# Editing a minibinder against uroporphyrinogen-III synthase

The target was uroporphyrinogen-III synthase from Alphaproteobacteria, an enzyme of tetrapyrrole biosynthesis. The site was a patch of helices and loops, with exposed hydrophobic side chains bordered by charged ones.

Target sequence: MSDRSPTITKDPAFRPRIWVTRTSPDNEKTAGALRQLGFDALVLPALRVDGLPAKTLDEQPDAIVFTSVNGVRHHSICPAYLDIPVFAVGNRTAQSAALAGYTKVVSADGDVSDLERLIVQSLPPGSRILHLSARRPAGDLTGNLHRKGYRAIRMAVYETRENTVADLLANLPGLERIGGIMIHSPRAGRVVRCCLDKSPRRFDGIVYCISAAAAAPFVGMEGIDIRVAARPDEAAMLNLIGNT

Starting binder, 94 residues: NSSSRSSRRVRYYPDLSNFSSVARAFYRLRDQYRSSSGGSELSEELLEELRQLYRAYLRVAREQFGSDDSDAQELFKSLLALGFGAELAEEVLR

Structure prediction before any mutation:
């Protein structure tokens, strides 16, 4: 018969535990949805988002820019700035800014190129623009705005860090007790792959990936089942898990 | 022991009708908490005021966005944790 653990192929109700590797706070939504589907959600994030120490601003900006909900969640809110125009990359980030109390929020409803275009259409050159960003943002928004005559200033207010493999392994039950792992980003996938490689116990369950890029770290692994969501969203991830 | 409540100790927020006003009341309370010492770490008065602001926060968010309350809850939890610490944030939301 199989050279692997026989419990995997013949016990459809066995191993209902799924490792949720997603960052806080979205991991609680995912865990809740899994529990409603009848799974045991193990919440142990592969990455974490840390706030950075507040820095003093010398002058009030003419506009504030957010490219992530994390910029909204981790910046030190100055009440005197709540009436300054805010440009947000997408609708979720815009809603988060409005929920934080900003009164003049506009969403580019797109990517950073759409956001840059929106800013150029809305503000005269020379405007002071404050980007409340990750320590290492993807791309060069402030550089592009500088080339177009804006005074763009970037302030790092959060960073995404990898939890160590040692800490993750210390907090995992035996991998033979986990039936599935959810992967929501390529970076989280790389961290989890390192955990699987360094574990004394081999993982032989299902890896549920939000995208092909999130799945890439697992390609070539023996004895696992890699499944990629039809769309890169939570509903598609949950459908992928509930269908199995 | 005093179980008496005076209106001066528990600030009542009856007229928070838009998101900026809720936010400004929250940030004022945050700043007051940070400047206080002694018995304001997790007082019943602070907890009740934060819960009033949380309820107003959810109501205004629903009215203005037709919104999924989960996003408002997540952001308010983040604001609480940043302003008051994670343990008090969990207690307010319990």
């Amino acid at each position: 018969m199989s050279d692997r653990s026989p419990t995997i192929t013949k016990d459809p109700a066995f191993r209902p535990r799924i490792w949720v590797t997603r960052t806080s706070p979205d991991n609680e939504k995912t865990a809740g949805a899994l529990r409603q589907l009848g799974f045991d959600a193990l919440v142990l994030p592969a990455l974490r988002v840390d706030g950075l120490p507040a820095k003093t601003l010398d002058e009030q900006p003419d506009a504030i820019v957010f490219t992530s909900v994390n910029g909204v969640r981790h910046h030190s809110i100055c009440p005197a700035y709540l009436d300054i125009p805010v440009f947000a990359v997408g609708n979720r980030t815009a809603q988060s800014a409005a929920l934080a109390g900003y009164t003049k929020v506009v969403s580019a409803d797109g990517d950073v190129s759409d956001l840059e275009r929106l800013i150029v259409q809305s503000l005269p050159p020379g405007s002071r623009i404050l980007h409340l960003s990750a320590r290492r943002p993807a791309g060069d928004l402030t550089g592009n705005l500088h080339r177009k005559g804006y005074r763009a200033i970037r302030m790092a207010v959060y960073e995404t860090r990898e939890n160590t493999v040692a800490d993750l392994l210390a907090n995992l039950p035996g991998l033979e007790r986990i039936g599935g792992i959810m992967i929501h980003s390529p970076r989280a996938g790389r961290v989890v792959r390192c955990c699987l490689d360094k574990s004394p116990r081999r993982f032989d369950g299902i890896v549920y990936c939000i995208s092909a890029a999130a799945a890439a770290p697992f390609v070539g692994m023996e004895g696992i089942d890699i499944r990629v969501a039809a769309r890169p969203d939570e509903a598609a991830m949950l459908n992928l898990i509930g269908n199995t | 022991n005093s179980s008496s409540r005076s209106s001066r100790r528990v600030r009542y927020y009856p007229d928070l009708s838009n998101f900026s006003s809720v936010a400004r009341a929250f940030y004022r309370l945050r700043d007051q908490y940070r400047s206080s010492s002694g018995g304001s770490e997790l007082s019943e008065e602070l907890l009740e005021e934060l819960r009033q602001l949380y309820r107003a926060y959810l109501r205004v968010a629903r009215e203005q966005f037709g919104s999924d309350d989960s996003d408002a809850q997540e952001l308010f939890k983040s604001l609480l944790a940043l302003g008051f610490g994670a343990e008090l944030a969990e207690e307010v939301l319990r």

Every structure and binding outcome here came from prediction, with nothing measured. Each design was built on and compared with the best one so far, called the reference.

## 1. R24N

Binder R24, in helix 2, hydrogen-bonded to the target's P79 backbone, rested against its L82 and formed a salt bridge with its D83.

The short version for R24N: likely much worse binding. The binder could no longer be placed reliably. Asparagine probably lacked the reach and nonpolar surface to replace arginine.

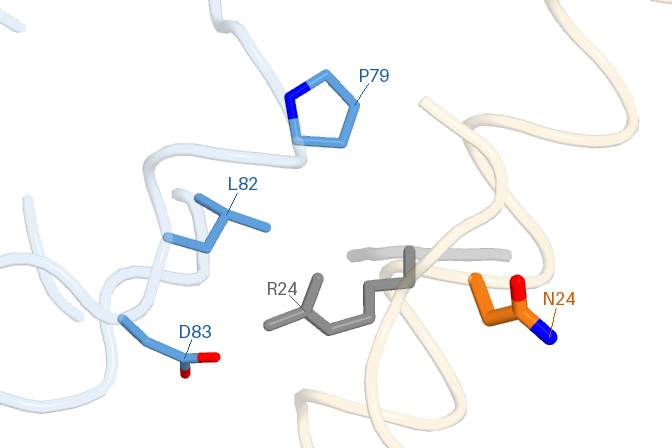
R24N overlaid on the earlier pose near target P79, L82 and D83, with the old side chain gray, the new one orange and target residues blue. Throughout, dashed lines are the polar contacts of just the one model drawn; the text follows the consensus of the predictions, so the two can differ.

## 2. Q64K

Binder Q64, in helix 3, had no lasting contact with the target.

With Q64K, the predicted complex seemed more tightly bound, and this became the reference. The lysine made no lasting contact either, so the contacts did not explain the gain.

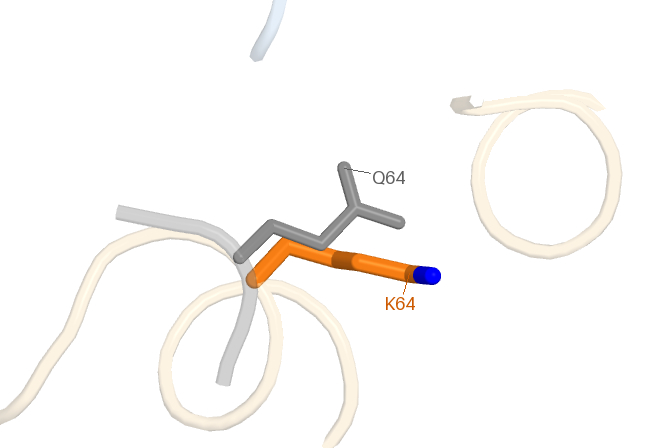
Q64K, with no target residue near enough to draw.

## 3. Y27F/S78D

Binder Y27, in helix 2, lay against target I77, P79 and L82 and hydrogen-bonded to the target's A100 backbone. Binder S78, in helix 4, grazed target R73.

Following Y27F/S78D, the binder was predicted to bind far more weakly, and no dependable pose emerged. Phenylalanine lacks tyrosine's hydrogen-bonding hydroxyl, while aspartate added a charge at the interface; either could have mattered.

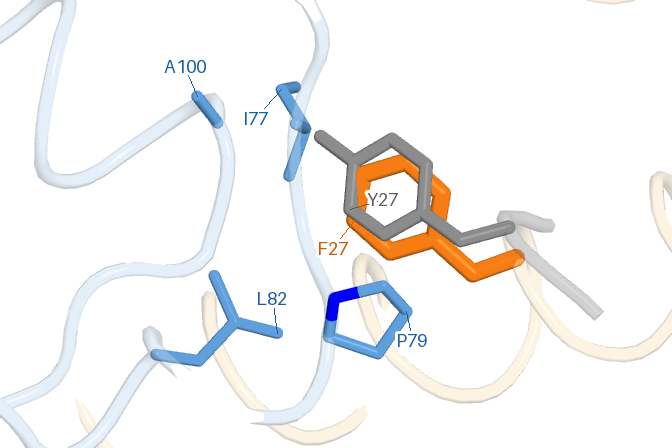
Y27F beside target I77, P79, L82 and A100.

## 4. R11P/S78D

Binder R11, in helix 1, only brushed target V106, as binder S78 did target R73.

When R11P/S78D was modeled, the complex was destabilized. Binder D78 formed a salt bridge with target R73, while P11 made no stable contact. Proline may have disturbed helix 1, but S78D appeared in both this setback and the previous one, so its new salt bridge was no proof of benefit.

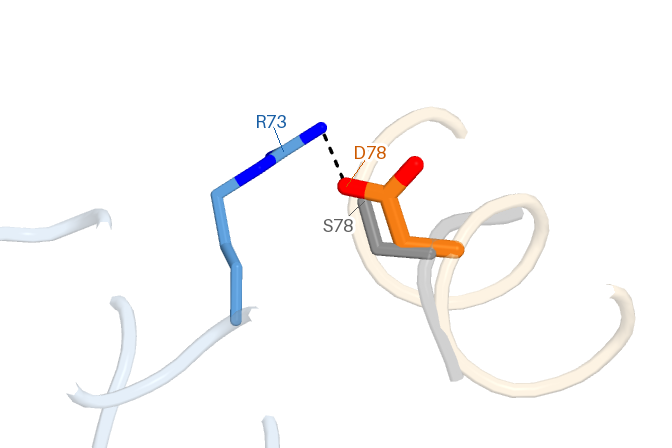
S78D beside target R73.

## 5. D71Q/L75M

Both edits fell in helix 4, where binder D71 formed a salt bridge with target K29 and binder L75 nestled against target L99 and A100.

Predicted affinity for D71Q/L75M was far below the reference's, and the binder's placement became uncertain. Removing a charge pair and replacing branched leucine with flexible methionine were both plausible costs.

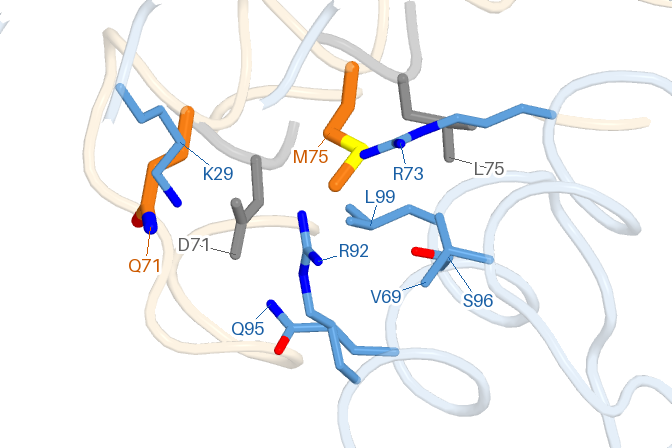
D71Q/L75M overlaid on the earlier pose, with target residues including K29, R73, R92 and L99.

## 6. E74N/L82R

In helix 4, binder E74 rested on target P25, and binder L82 skimmed target R73, H74, H75 and S76.

Against the reference, E74N/L82R came out better in the prediction and replaced it. Binder N74 kept the P25 contact. Binder R82 hydrogen-bonded to the backbones of target R73, H74 and H75 and lay against H74. Carbonyls left exposed at a helix end suit arginine's several donors, which probably helped, though the edits were not separated.

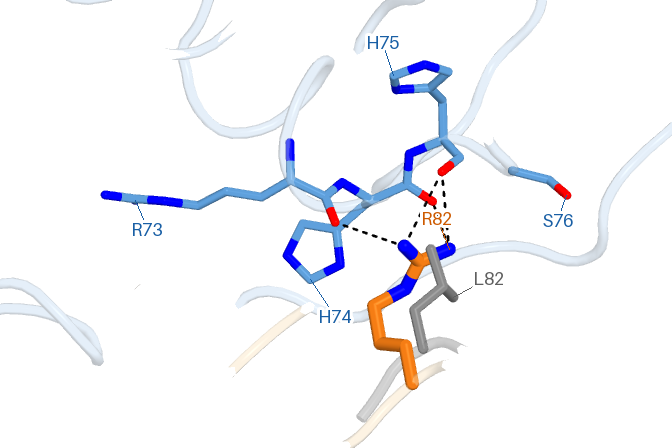
L82R beside target R73, H74, H75 and S76.

## 7. R30Q/R82K

Binder R30, in helix 2, hydrogen-bonded to the target's I77 backbone, while binder R82 held the backbone of target R73 through H75.

The short version for R30Q/R82K: likely worse binding. Binder Q30 lost its hold, and K82 bonded only to the target's H74 backbone. Binder S20 and Y27 also lost backbone hydrogen bonds. Lysine kept the charge but perhaps could not span the carbonyls as arginine's broad tip did; R30Q may also have contributed.

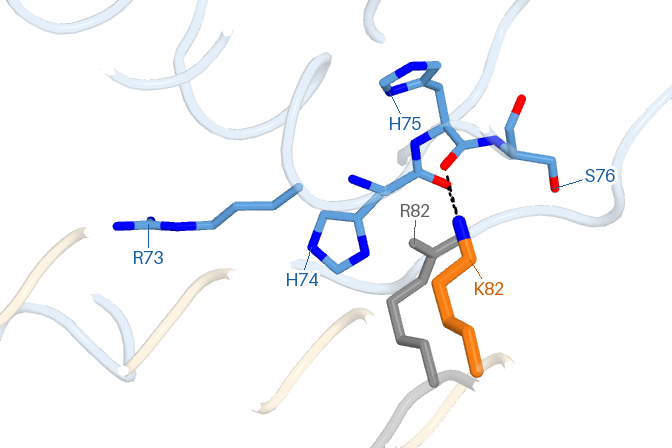
R82K beside target R73, H74, H75 and S76.

## 8. Y57M/A72G

Binder Y57, in helix 3, hydrogen-bonded to the backbone of target L99, and binder A72, in helix 4, sat against that same leucine.

With Y57M/A72G, the modeled complex seemed much more loosely bound. Binder M57 lost contact, G72 hardly reached L99, and the binder shifted, bringing its F76 against that leucine. Losing both a hydroxyl and a methyl probably undid the fit, and glycine may have loosened the helix.

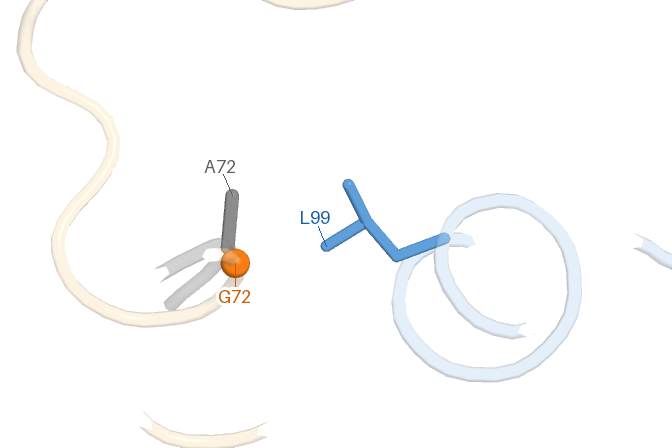
A72G beside target L99.

## 9. R11E/L79Y

Binder R11 had no consistent target contact, and binder L79, in helix 4, just reached target I77.

Following R11E/L79Y, the binder was predicted to bind more strongly, and it became the reference. Binder E11 stayed clear of the target. Binder Y79 fitted against target I77 and A100 and hydrogen-bonded to the target's V72 backbone. The ring plausibly filled space that leucine left open, though R11E could have helped indirectly. The gain came even as binder S20 and Y27 lost their backbone hydrogen bonds.

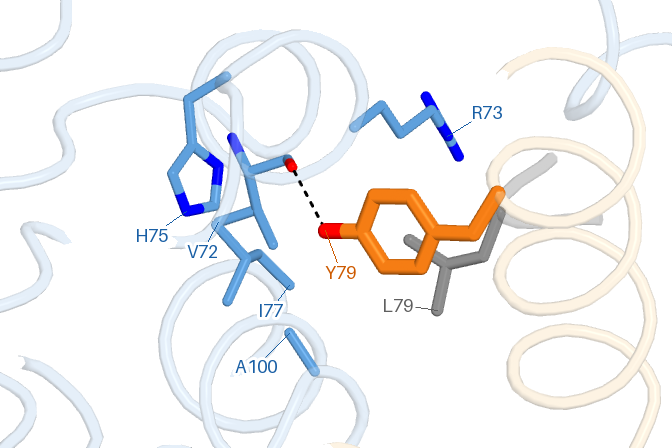
L79Y among target V72, R73, H75, I77 and A100.

## 10. L16F/F65Y

Both positions lay in binder loops: L16 made no regular target contact, while F65 covered target Q95, A98 and L99.

When L16F/F65Y was modeled, the complex was destabilized. Binder F16 found no partner, Y65 lost target A98, and the salt bridge from binder D71 to target K29 disappeared. The added hydroxyl may have nudged the ring out of place, although an effect of L16F on the fold remained possible.

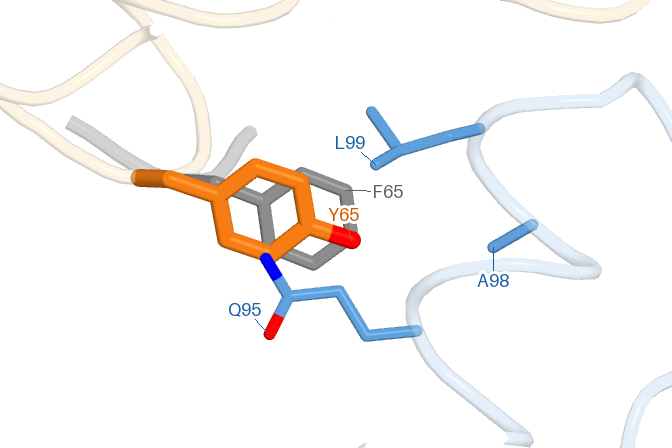
F65Y beside target Q95, A98 and L99.

## 11. F19K/F65Q

Binder F19, in helix 2, and binder F65 both pressed against target A98 and L99, with F65 also touching target Q95.

For F19K/F65Q, computed affinity fell far below the reference's. Binder K19 retained only target L99, Q65 traded its packing for a hydrogen bond to target Q95, and the pose moved. Two polar replacements probably left this hydrophobic patch poorly covered.

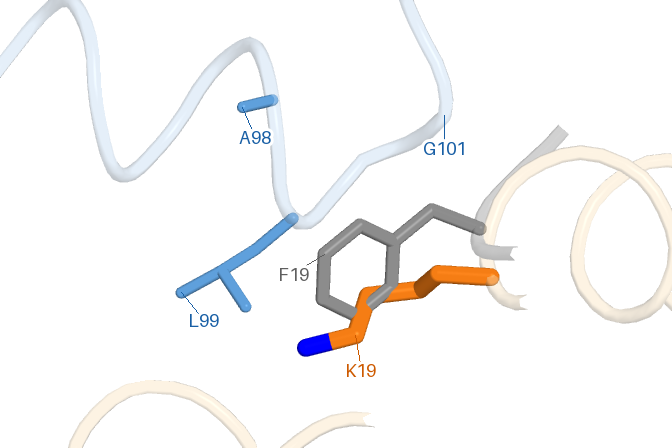
F19K near target A98, L99 and G101.

## 12. F19L/R24L

Binder F19 covered target A98 and L99, and binder R24 engaged target P79, L82 and D83.

Against the reference, F19L/R24L was predicted to be about equivalent and was not carried forward. Binder L19 kept target L99, and L24 leaned on target P79 and L82 without the polar bonds. Binder Y27 and R30 regained backbone hydrogen bonds, possibly compensating. Set beside R24N, this suggested that nonpolar bulk at position 24 mattered more than charge, though the backgrounds differed.

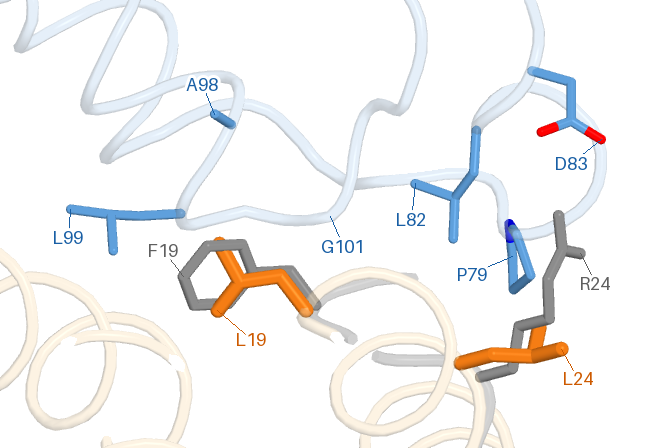
F19L/R24L near target P79, L82, D83, A98, L99 and G101.

## 13. N74E/Y79M

Binder N74 touched target P25, while binder Y79 lay against target I77 and A100 and bonded to the target's V72 backbone.

The short version for N74E/Y79M: likely worse binding. Binder E74 still touched P25, but M79 made no lasting contact, and binder D68 and S70 let go of target K29. Methionine offered neither ring nor hydroxyl, and the restored glutamate may have been unwelcome near target D26.

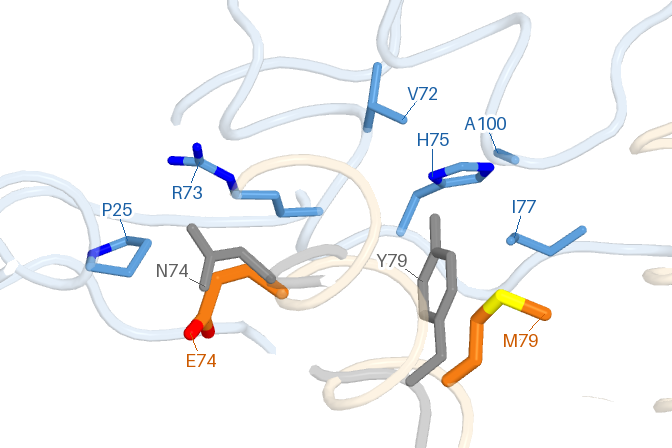
N74E/Y79M with target P25, V72, R73, H75, I77 and A100.

## 14. R82N

In this reference, binder R82 hydrogen-bonded to the backbones of target R73 and H75 and rested on target H74.

With R82N, the predicted complex seemed more loosely bound. Asparagine only grazed target R73, and a new contact between binder Y79 and R73 did not make up the loss. This lone edit isolated arginine's value: a shorter donor apparently could not reach the carbonyls.

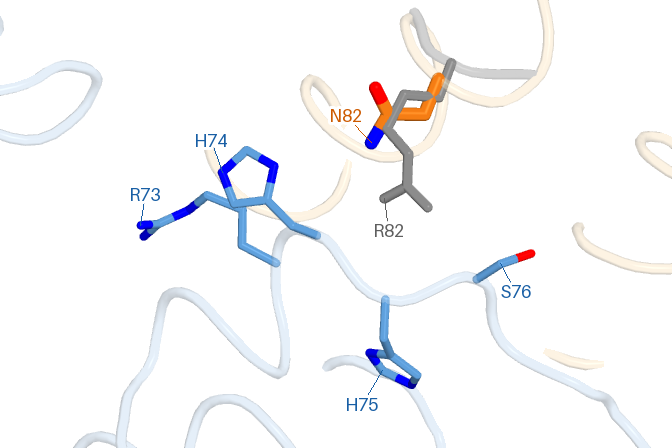
R82N beside target R73, H74, H75 and S76.

## 15. S20V

Binder S20, in helix 2, lightly touched target L82, G101 and T103.

Following S20V, the binder was expected to bind more weakly. Valine settled against target T103, and binder Y27 and R30 gained contacts, but binder F19 lost target A98 and R24 lost its bond to the target's P79 backbone. The branched side chain may have jostled helix 2 into a poorer fit.

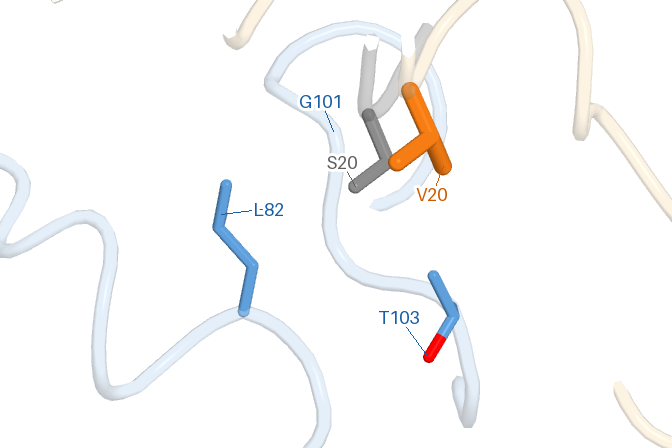
S20V near target L82, G101 and T103.

## 16. A72S/R82A

Binder A72 sat against target L99, and binder R82 gripped the target's R73 to H75 stretch.

When A72S/R82A was modeled, the complex was destabilized. Binder S72 still met L99, but A82 lost contact. The bonds from binder Y57 to target L99 and from binder D68 to target K29 also vanished. Losing arginine was a likely cost, as with R82N, and serine's polarity may have added to it.

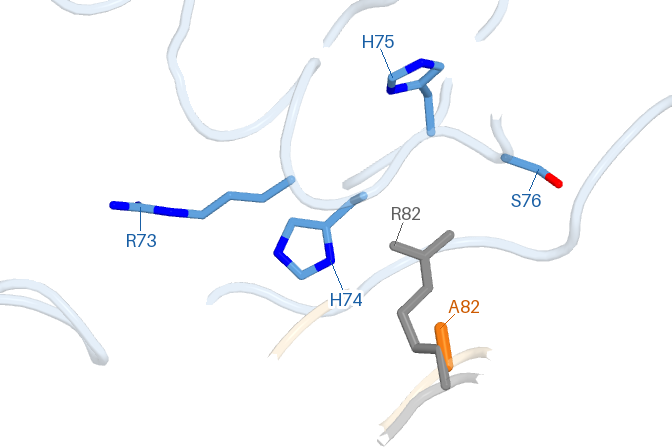
R82A beside target R73, H74, H75 and S76.

## 17. F65L/A72R

Binder F65 and A72 both met target L99, with F65 extending over target Q95 and A98.

Predicted affinity for F65L/A72R was far lower than the reference's, and no trustworthy pose remained. Arginine was probably too large and charged for alanine's spot, while leucine offered less surface than phenylalanine.

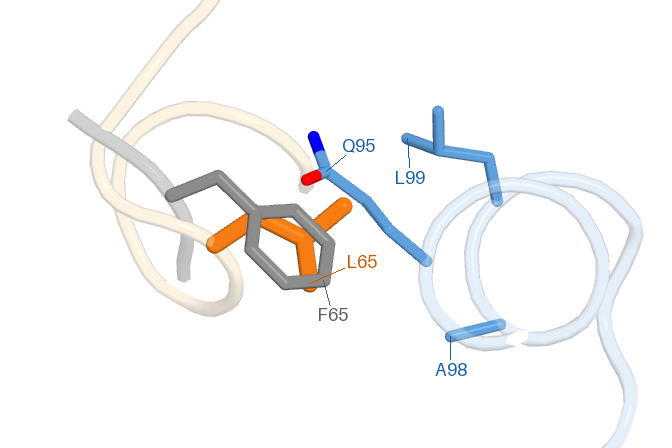
F65L overlaid on the earlier pose beside target Q95, A98 and L99.

## What the predictions favored

Design 9 was the overall best, carrying R11E/Q64K/E74N/L79Y/L82R. It was predicted to bind far better than the start, with a confidently modeled interface.

Final binder: NSSSRSSRRVEYYPDLSNFSSVARAFYRLRDQYRSSSGGSELSEELLEELRQLYRAYLRVAREKFGSDDSDAQNLFKSYLARGFGAELAEEVLR

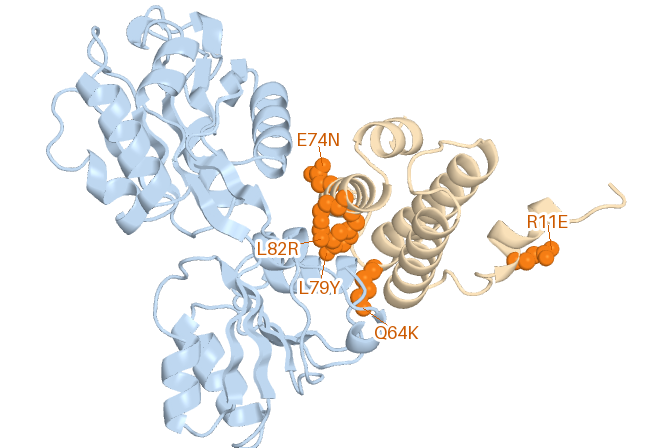
The final complex, with the target pale blue, the binder pale orange and side chains changed from the start as orange spheres.

The predictions favored hydrophobic cover around target A98, L99 and A100: phenylalanine at binder 65, phenylalanine or perhaps leucine at 19, a small alanine at 72 and leucine at 75. They also favored side chains that reached the target's backbone, namely binder Y57 to L99, Y79 to V72 and R82 to R73 and H75. Much of this rested on paired edits, with R82 the best supported.

Binder Y27 and R24 covered the target's I77, P79 and L82 region, where leucine also seemed workable at 24. Binder D68, S70 and D71 supplied acidic and polar partners for target K29, with D71 also pairing with target R92.

The models argued against shortening binder R82, putting asparagine at 24 or valine at 20, and placing polar or charged side chains against target L99. A new contact alone was a poor guide, since several designs gained one while their predicted binding weakened.